Student: What is the target, and where does the binder sit on it?

Target: MLKPTIASAFRSKGKKKMDRKELTYTLSFDLKYFSHETSKKVVDLAEKKGLLSEEDGLLTPSFSFEDIDVPPGFKPDVNRIFRSEDVFERLLDEISLKLGKERADVIREINTRQMELGNILDGEVVAILYALENGIDVRNYIGEVEEEIFKK

Starting binder: PPPGMTEEQARAAVRADNAPMIRRLLGLIRAGYSAEETNRILQAMLDDHRRFAAERGIDAERLFAGN

Predicted complex (target, then binder):
Amino acid sequence: MLKPTIASAFRSKGKKKMDRKELTYTLSFDLKYFSHETSKKVVDLAEKKGLLSEEDGLLTPSFSFEDIDVPPGFKPDVNRIFRSEDVFERLLDEISLKLGKERADVIREINTRQMELGNILDGEVVAILYALENGIDVRNYIGEVEEEIFKK
Amino acid sequence: PPPGMTEEQARAAVRADNAPMIRRLLGLIRAGYSAEETNRILQAMLDDHRRFAAERGIDAERLFAGN
Repeated sequence: MLKPTIASAFRSKGKKKMDRKELTYTLSFDLKYFSHETSKKVVDLAEKKGLLSEEDGLLTPSFSFEDIDVPPGFKPDVNRIFRSEDVFERLLDEISLKLGKERADVIREINTRQMELGNILDGEVVAILYALENGIDVRNYIGEVEEEIFKK
Repeated sequence: PPPGMTEEQARAAVRADNAPMIRRLLGLIRAGYSAEETNRILQAMLDDHRRFAAERGIDAERLFAGN
């Protein structure tokens, strides 16, 4: 959900780079996806999850946003963005620590795995599978991931 | 999406078929199946899911590309 949100903002402005203030206003005022304060949190979350990188005060998507399919009338669900991403964030931290890889590299590999599997599995599910494939036991997360996916 | 079906309807149909697959996948991992065994079973489930979508004219990969 977060990737199409970011892609929509950059495509609406026809830009590959925006400062944080402009991206926040695009999400809140131009697209009307969130309040101004929520838009700030969404930008912070996207950066924390490695979907945005910052250079010289400008934010750039770390993924090919031009290829993302953003349906007409797309509107992100703020509750899903923040609730689901908390579990994903904790999974990423444990995987990154156990593999000795940078968080950005782990995120990239999980996203690649998700695409290889047809993009139909939730990010948290793919993260659990990725951990298994790399010899990391994250079975203690399964109950919480099930609750997040099926309570939605 | 196919004629007579909105993208939202297509997503809902695919999500309804996804739930048993996700529950089974997580169940295999909880039970301690190896990565090799888990991936073999997952691939069979993905093939079934792709057939489900194809029978209904749905391109699930495109619909969820930003997930």

Tutor: The target is a DUF2240 family protein from Geoglobus, possibly a single domain of it. The 67-residue minibinder covers a hydrophobic patch that includes target Leu117, Ile120, Ile128, Leu132, Ile142 and Phe150, bordered by Arg113, Glu133 and Glu146. All structures and binding effects here are computed, not measured. Each step tests a replacement against the baseline, the best design so far.

Student: Binder Thr38, in helix 2, rests against target Leu132. Is p.Thr38Lys tolerated without loss of affinity?

Tutor: No, predicted affinity drops sharply. Lysine only grazes Leu132. Binder Leu42 gains target Leu129, but contacts with target Ile120, Ile128 and Leu132 are lost elsewhere. A long, charged side chain probably fits this hydrophobic spot poorly and unsettles its neighbors.

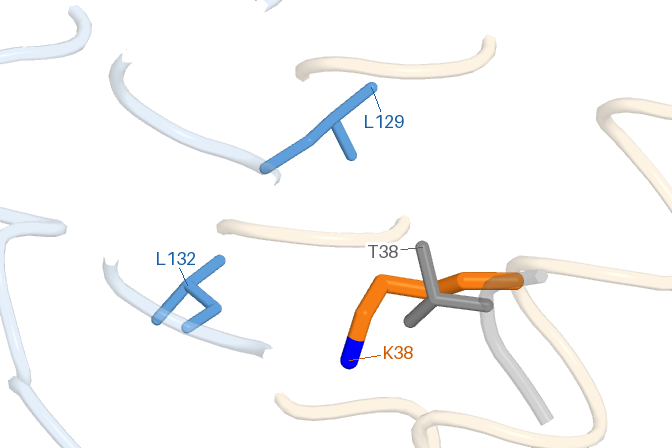
Here p.Thr38Lys is shown with the old side chain gray, the new one orange, and target Leu129 and Leu132 blue. Throughout, dashed lines are the polar contacts of just the one model drawn; a bond that most other predictions lack is treated as absent in the text.

Student: Binder Gln9, in helix 1, has no stable contact with the target. If we introduce p.Gln9Glu, should we expect improvement?

Tutor: No, expect no meaningful change. Glutamate also stays clear of the target, which may be why its charge matters little. Binder Glu61 loses its contact with target Gly118 at no evident cost.

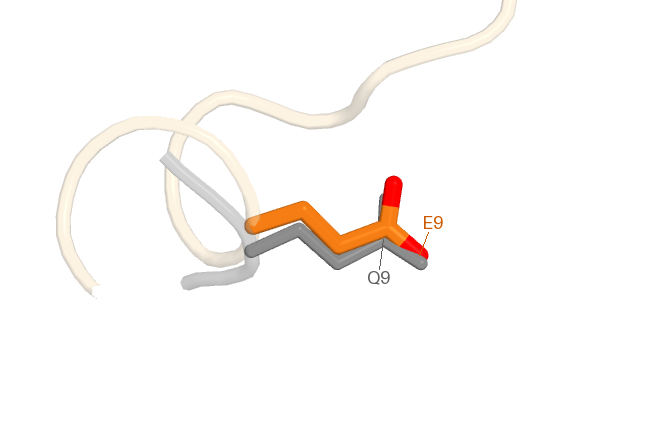
The view of p.Gln9Glu has no target residue close enough to draw.

Student: Binder Leu46, in helix 2, packs against target Leu117 and Ile120. How does predicted affinity change with p.Leu46Trp?

Tutor: It falls. Tryptophan keeps those partners and also reaches target Gly118, but touching more need not mean fitting better. The rigid ring may be too bulky here.

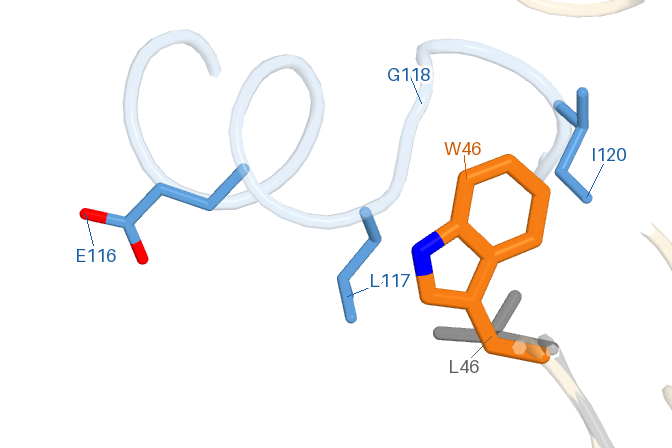
This shows p.Leu46Trp with target Glu116, Leu117, Gly118 and Ile120.

Student: Binder Tyr33, in a loop, just brushes target Leu132. Is p.Tyr33Arg tolerated?

Tutor: Yes, with predicted affinity essentially unchanged. Arginine brushes Leu132 just as lightly, so the position seems too peripheral for ring or charge to count.

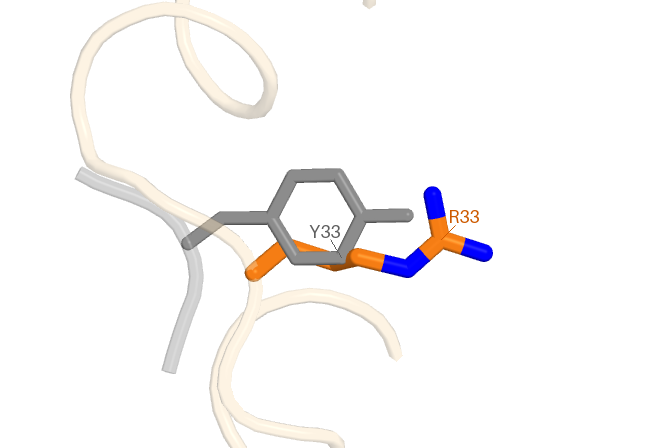
Around p.Tyr33Arg, no target residue is near enough to appear.

Student: Binder Leu26, in helix 1, lies against target Ile128, Ile142 and Glu146. Should we expect a gain from p.Leu26Lys?

Tutor: No, expect much the same binding. Lysine retains only Ile142, and helix 1 loses other hydrophobic contacts. In helix 2, however, binder Leu42 picks up target Leu121 and Leu129, and binder Asn39 packs against target Glu133. Those gains may offset the losses.

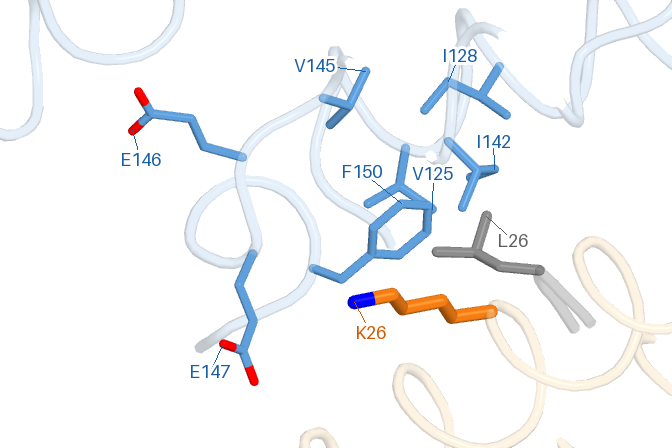
Target residues around p.Leu26Lys include Ile128, Ile142, Glu146 and Phe150.

Student: Binder Glu7, in helix 1, makes no lasting target contact. Describe the predicted effect of p.Glu7Ser.

Tutor: Predicted affinity holds steady. Serine makes no lasting contact either, so this acidic side chain appears dispensable.

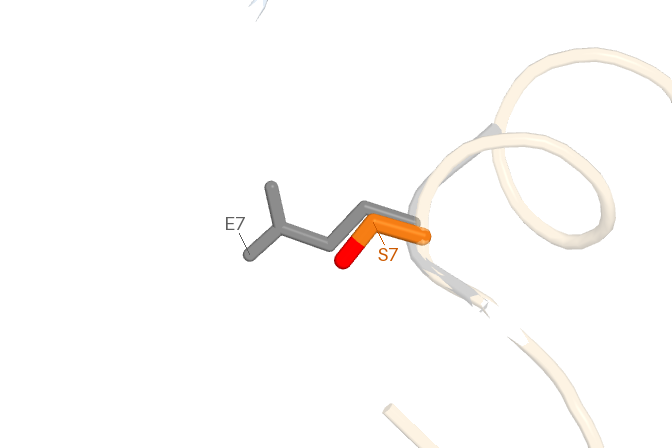
For p.Glu7Ser, the old binder is laid onto the new pose, with no target residue in drawing range.

Student: Binder Arg56, in helix 2, also lacks a steady partner on the target. Can it take p.Arg56Tyr without losing affinity?

Tutor: Yes, and predicted affinity even improves, so Tyr56 joins the baseline. Tyrosine has no steady target contact itself. Elsewhere, binder Leu25 and Leu42 now pack against target Leu121, and binder Arg11 forms a salt bridge with target Asp69, while binder Met21 leaves target Ile120. The ring may shift how the helices settle, but the contacts do not show how.

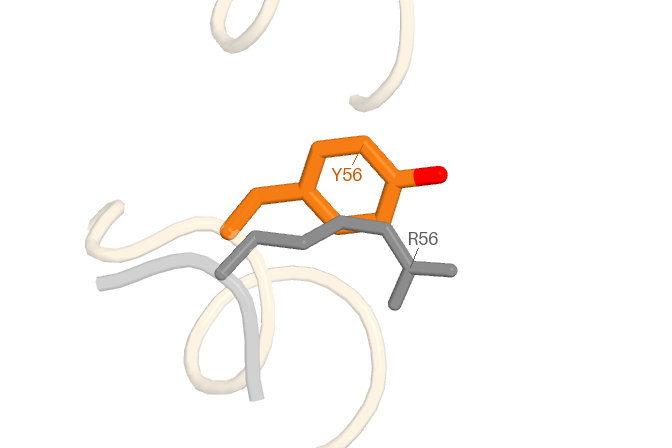
For p.Arg56Tyr, the old binder is overlaid on the new pose, with no target residue close enough to show.

Student: In this baseline, binder Arg15 in helix 1 forms a salt bridge with target Asp69. Should p.Arg15Lys improve things?

Tutor: No, expect little difference. Lysine keeps the charge but not the bridge, and binder Arg50 loses contact with target Ile120. The bridge probably contributes little, as is common when water competes for the charges.

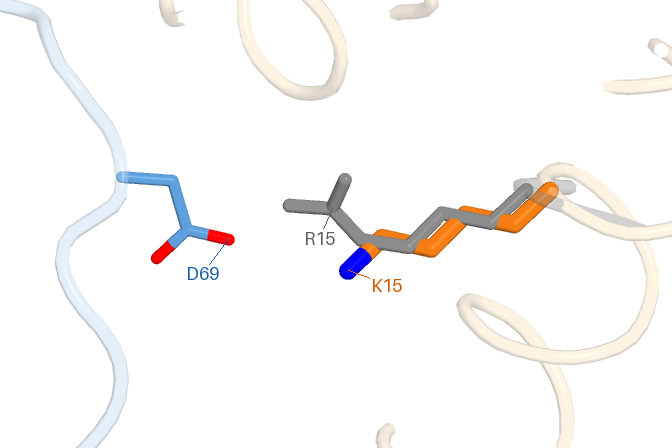
This shows p.Arg15Lys with target Asp69.

Student: Binder Glu61, in helix 3, sits against target Gly118. What happens to predicted affinity with p.Glu61Leu?

Tutor: It declines, and the baseline keeps Glu61. Leucine still touches Gly118, and binder Met21 regains target Ile120, but binder Leu25 loses target Leu121 and binder Arg50 loses Ile120. Glycine offers leucine little to pack against, which may be part of the explanation.

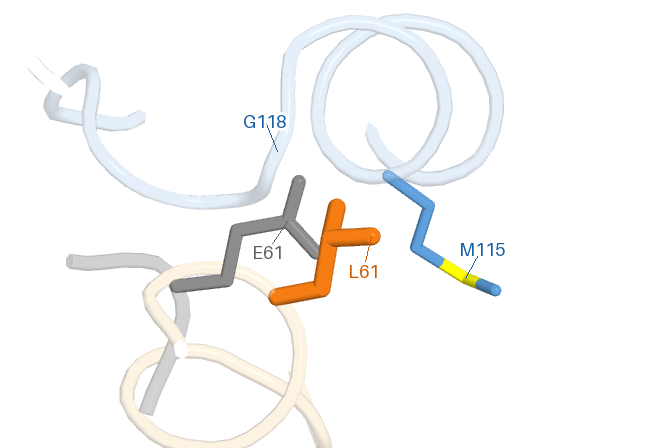
Here p.Glu61Leu appears with target Met115 and Gly118.

Student: Back to binder Leu46, against target Leu117 and Ile120. Is p.Leu46Met tolerated?

Tutor: Yes, predicted affinity stays about level, although methionine holds only Leu117. A flexible chain of roughly leucine's size apparently fits where tryptophan fits less well.

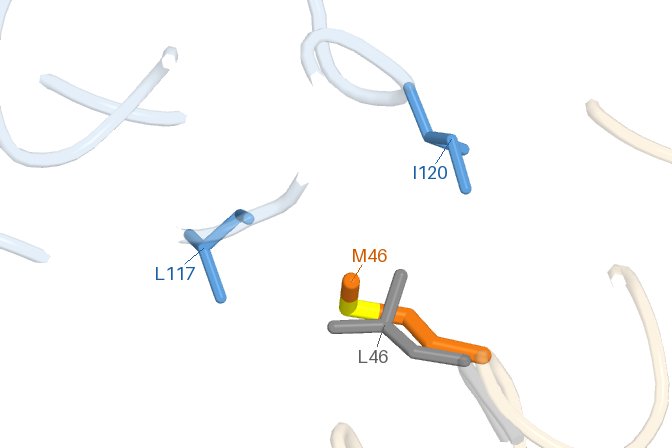
This shows p.Leu46Met with target Leu117 and Ile120.

Student: Binder Arg11, in helix 1, has that salt bridge to target Asp69. Would we expect p.Arg11Gln to help?

Tutor: No, expect no real change. Glutamine makes no steady target contact, so this bridge is unlikely to be the main source of the gain with Tyr56.

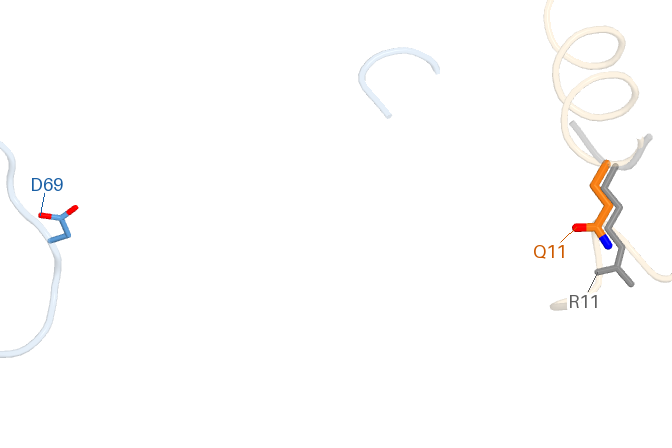
Target Asp69 is drawn beside p.Arg11Gln.

Student: Binder Asn39, in helix 2, hydrogen-bonds to target Arg113 and Glu133. Describe the predicted change with p.Asn39Gln.

Tutor: Predicted affinity hardly moves. The longer amide gives up Arg113 but bonds to and packs against Glu133. Binder Leu42 gains target Leu129, while binder Ala35 loses Glu133. The trade looks roughly even.

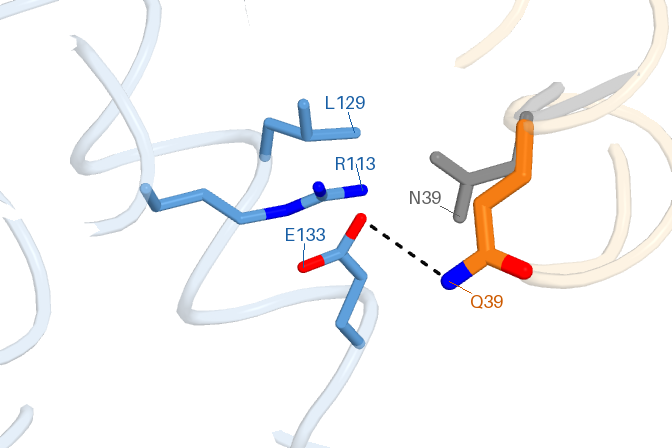
Here p.Asn39Gln appears with target Arg113, Leu129 and Glu133.

Student: Binder Ala65, in the terminal loop, skims target Lys3, Ile68 and Asn119. Is p.Ala65Leu tolerated?

Tutor: Yes, with predicted affinity much as before. Leucine packs against target Asp67, Ile68 and Asn119, but this largely polar edge may offer little reward for a larger hydrophobic group.

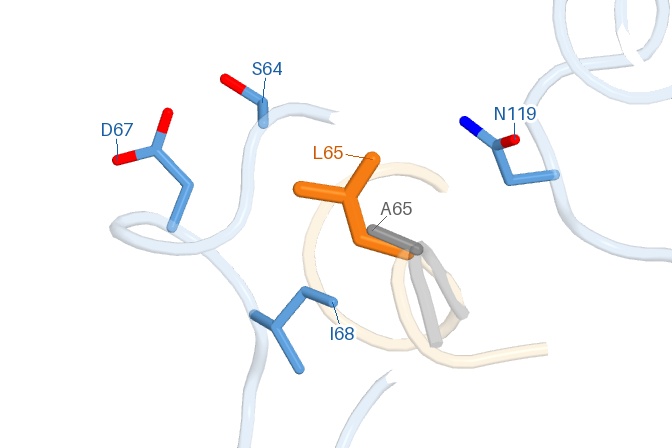
This shows p.Ala65Leu with target Ser64, Asp67, Ile68 and Asn119.

Student: The baseline still has binder Arg15 paired with target Asp69. If we introduce p.Arg15Ile, should the binder improve?

Tutor: No, expect about the same. Isoleucine has neither the charge nor a steady target contact. Together with the lysine result, that suggests this bridge is optional.

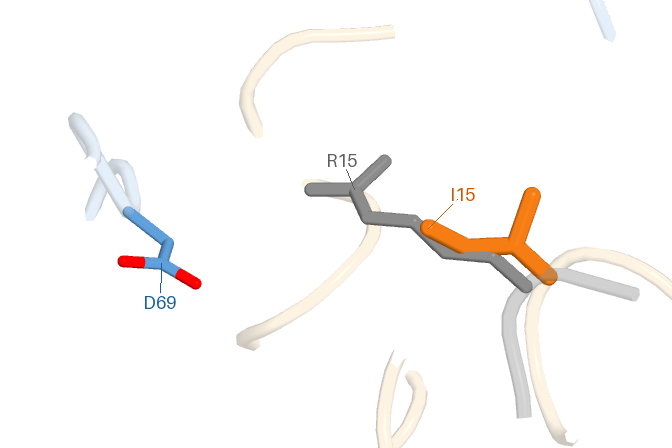
Target Asp69 is drawn beside p.Arg15Ile.

Student: Binder Asn18, in helix 1, hydrogen-bonds to the backbone of target Ile120. How does predicted affinity respond to p.Asn18Arg?

Tutor: It rises, and Arg18 enters the baseline. Arginine keeps the backbone bond, packs against Ile120 and adds a salt bridge with target Asp122. Its long stem and charged tip seem well matched to a loop with hydrophobic and acidic residues close together.

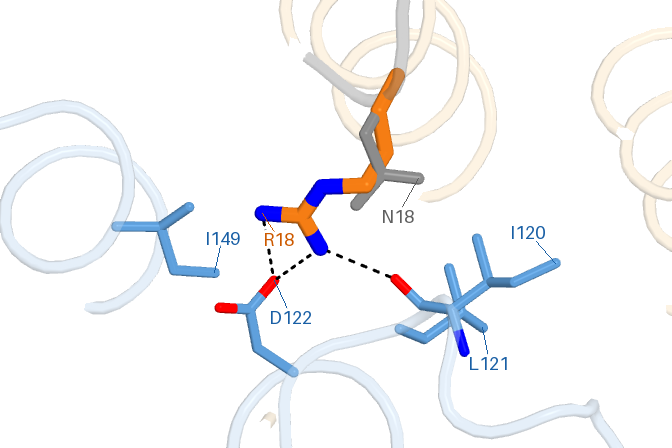
Here p.Asn18Arg appears with target Ile120, Leu121, Asp122 and Ile149.

Student: So binder Arg18 now engages target Ile120 and Asp122. Is p.Arg18Phe tolerated without loss of affinity?

Tutor: No, some predicted affinity is lost. Phenylalanine packs against Ile120 but can form neither the hydrogen bond nor the salt bridge. Binder His49 leaves Ile120, and binder Asn67 loses its bonds to target Lys3 and Asn119. New contacts from binder Arg50, Glu61 and Asn67 apparently do not compensate. Packing alone seems unable to replace arginine's polar interactions.

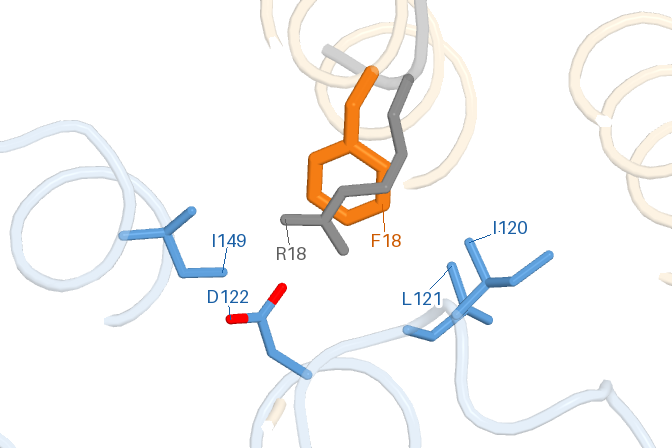
Here p.Arg18Phe appears with target Ile120, Leu121, Asp122 and Ile149.

Student: Which design is best overall?

Tutor: The one carrying p.Arg56Tyr and p.Asn18Arg. Its interface is modelled with confidence, and it is predicted to bind far better than the starting design.

Final binder: PPPGMTEEQARAAVRADRAPMIRRLLGLIRAGYSAEETNRILQAMLDDHRRFAAEYGIDAERLFAGN

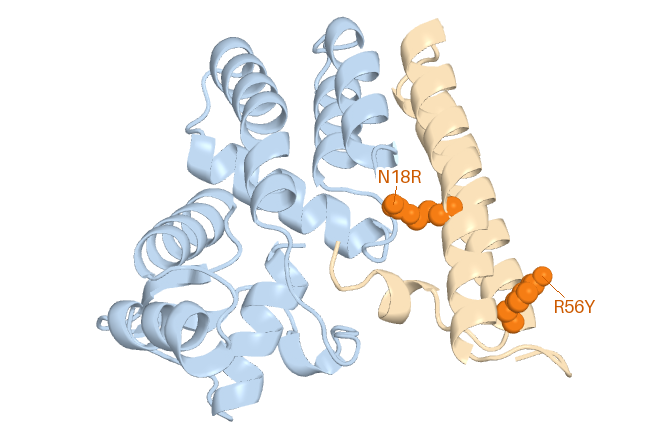
The final complex shows the target in pale blue, the binder in pale orange, and the changed side chains, Arg18 and Tyr56, as orange spheres.

Student: What does this target want from a binder?

Tutor: The predictions favor a hydrophobic face with well-placed polar partners around it. Binder Ala19, Ile22 and Arg23 cover target Phe150. Binder Leu26, Ile29 and Thr38 meet the patch formed by target Ile128, Leu132 and Ile142, while binder Leu25, Leu42 and Leu46 cover target Leu117, Ile120 and Leu121. Many of these positions are untested, and Leu26 gives way to lysine at little predicted cost.

On the binder, the predictions favor compact threonine at 38, a medium-sized hydrophobic chain at 46, and arginine at 18 to reach the target's Ile120 backbone and Asp122. Either amide serves at 39, facing target Glu133, and the untested binder Arg30 pairs with target Glu146. Tyrosine is favored at 56, apparently indirectly.

They disfavor lysine at 38, tryptophan at 46, leucine at 61 and phenylalanine in place of Arg18. Either salt bridge to target Asp69 can go, and a larger side chain at binder position 65 adds no clear benefit, so additional contacts alone do not promise better predicted binding.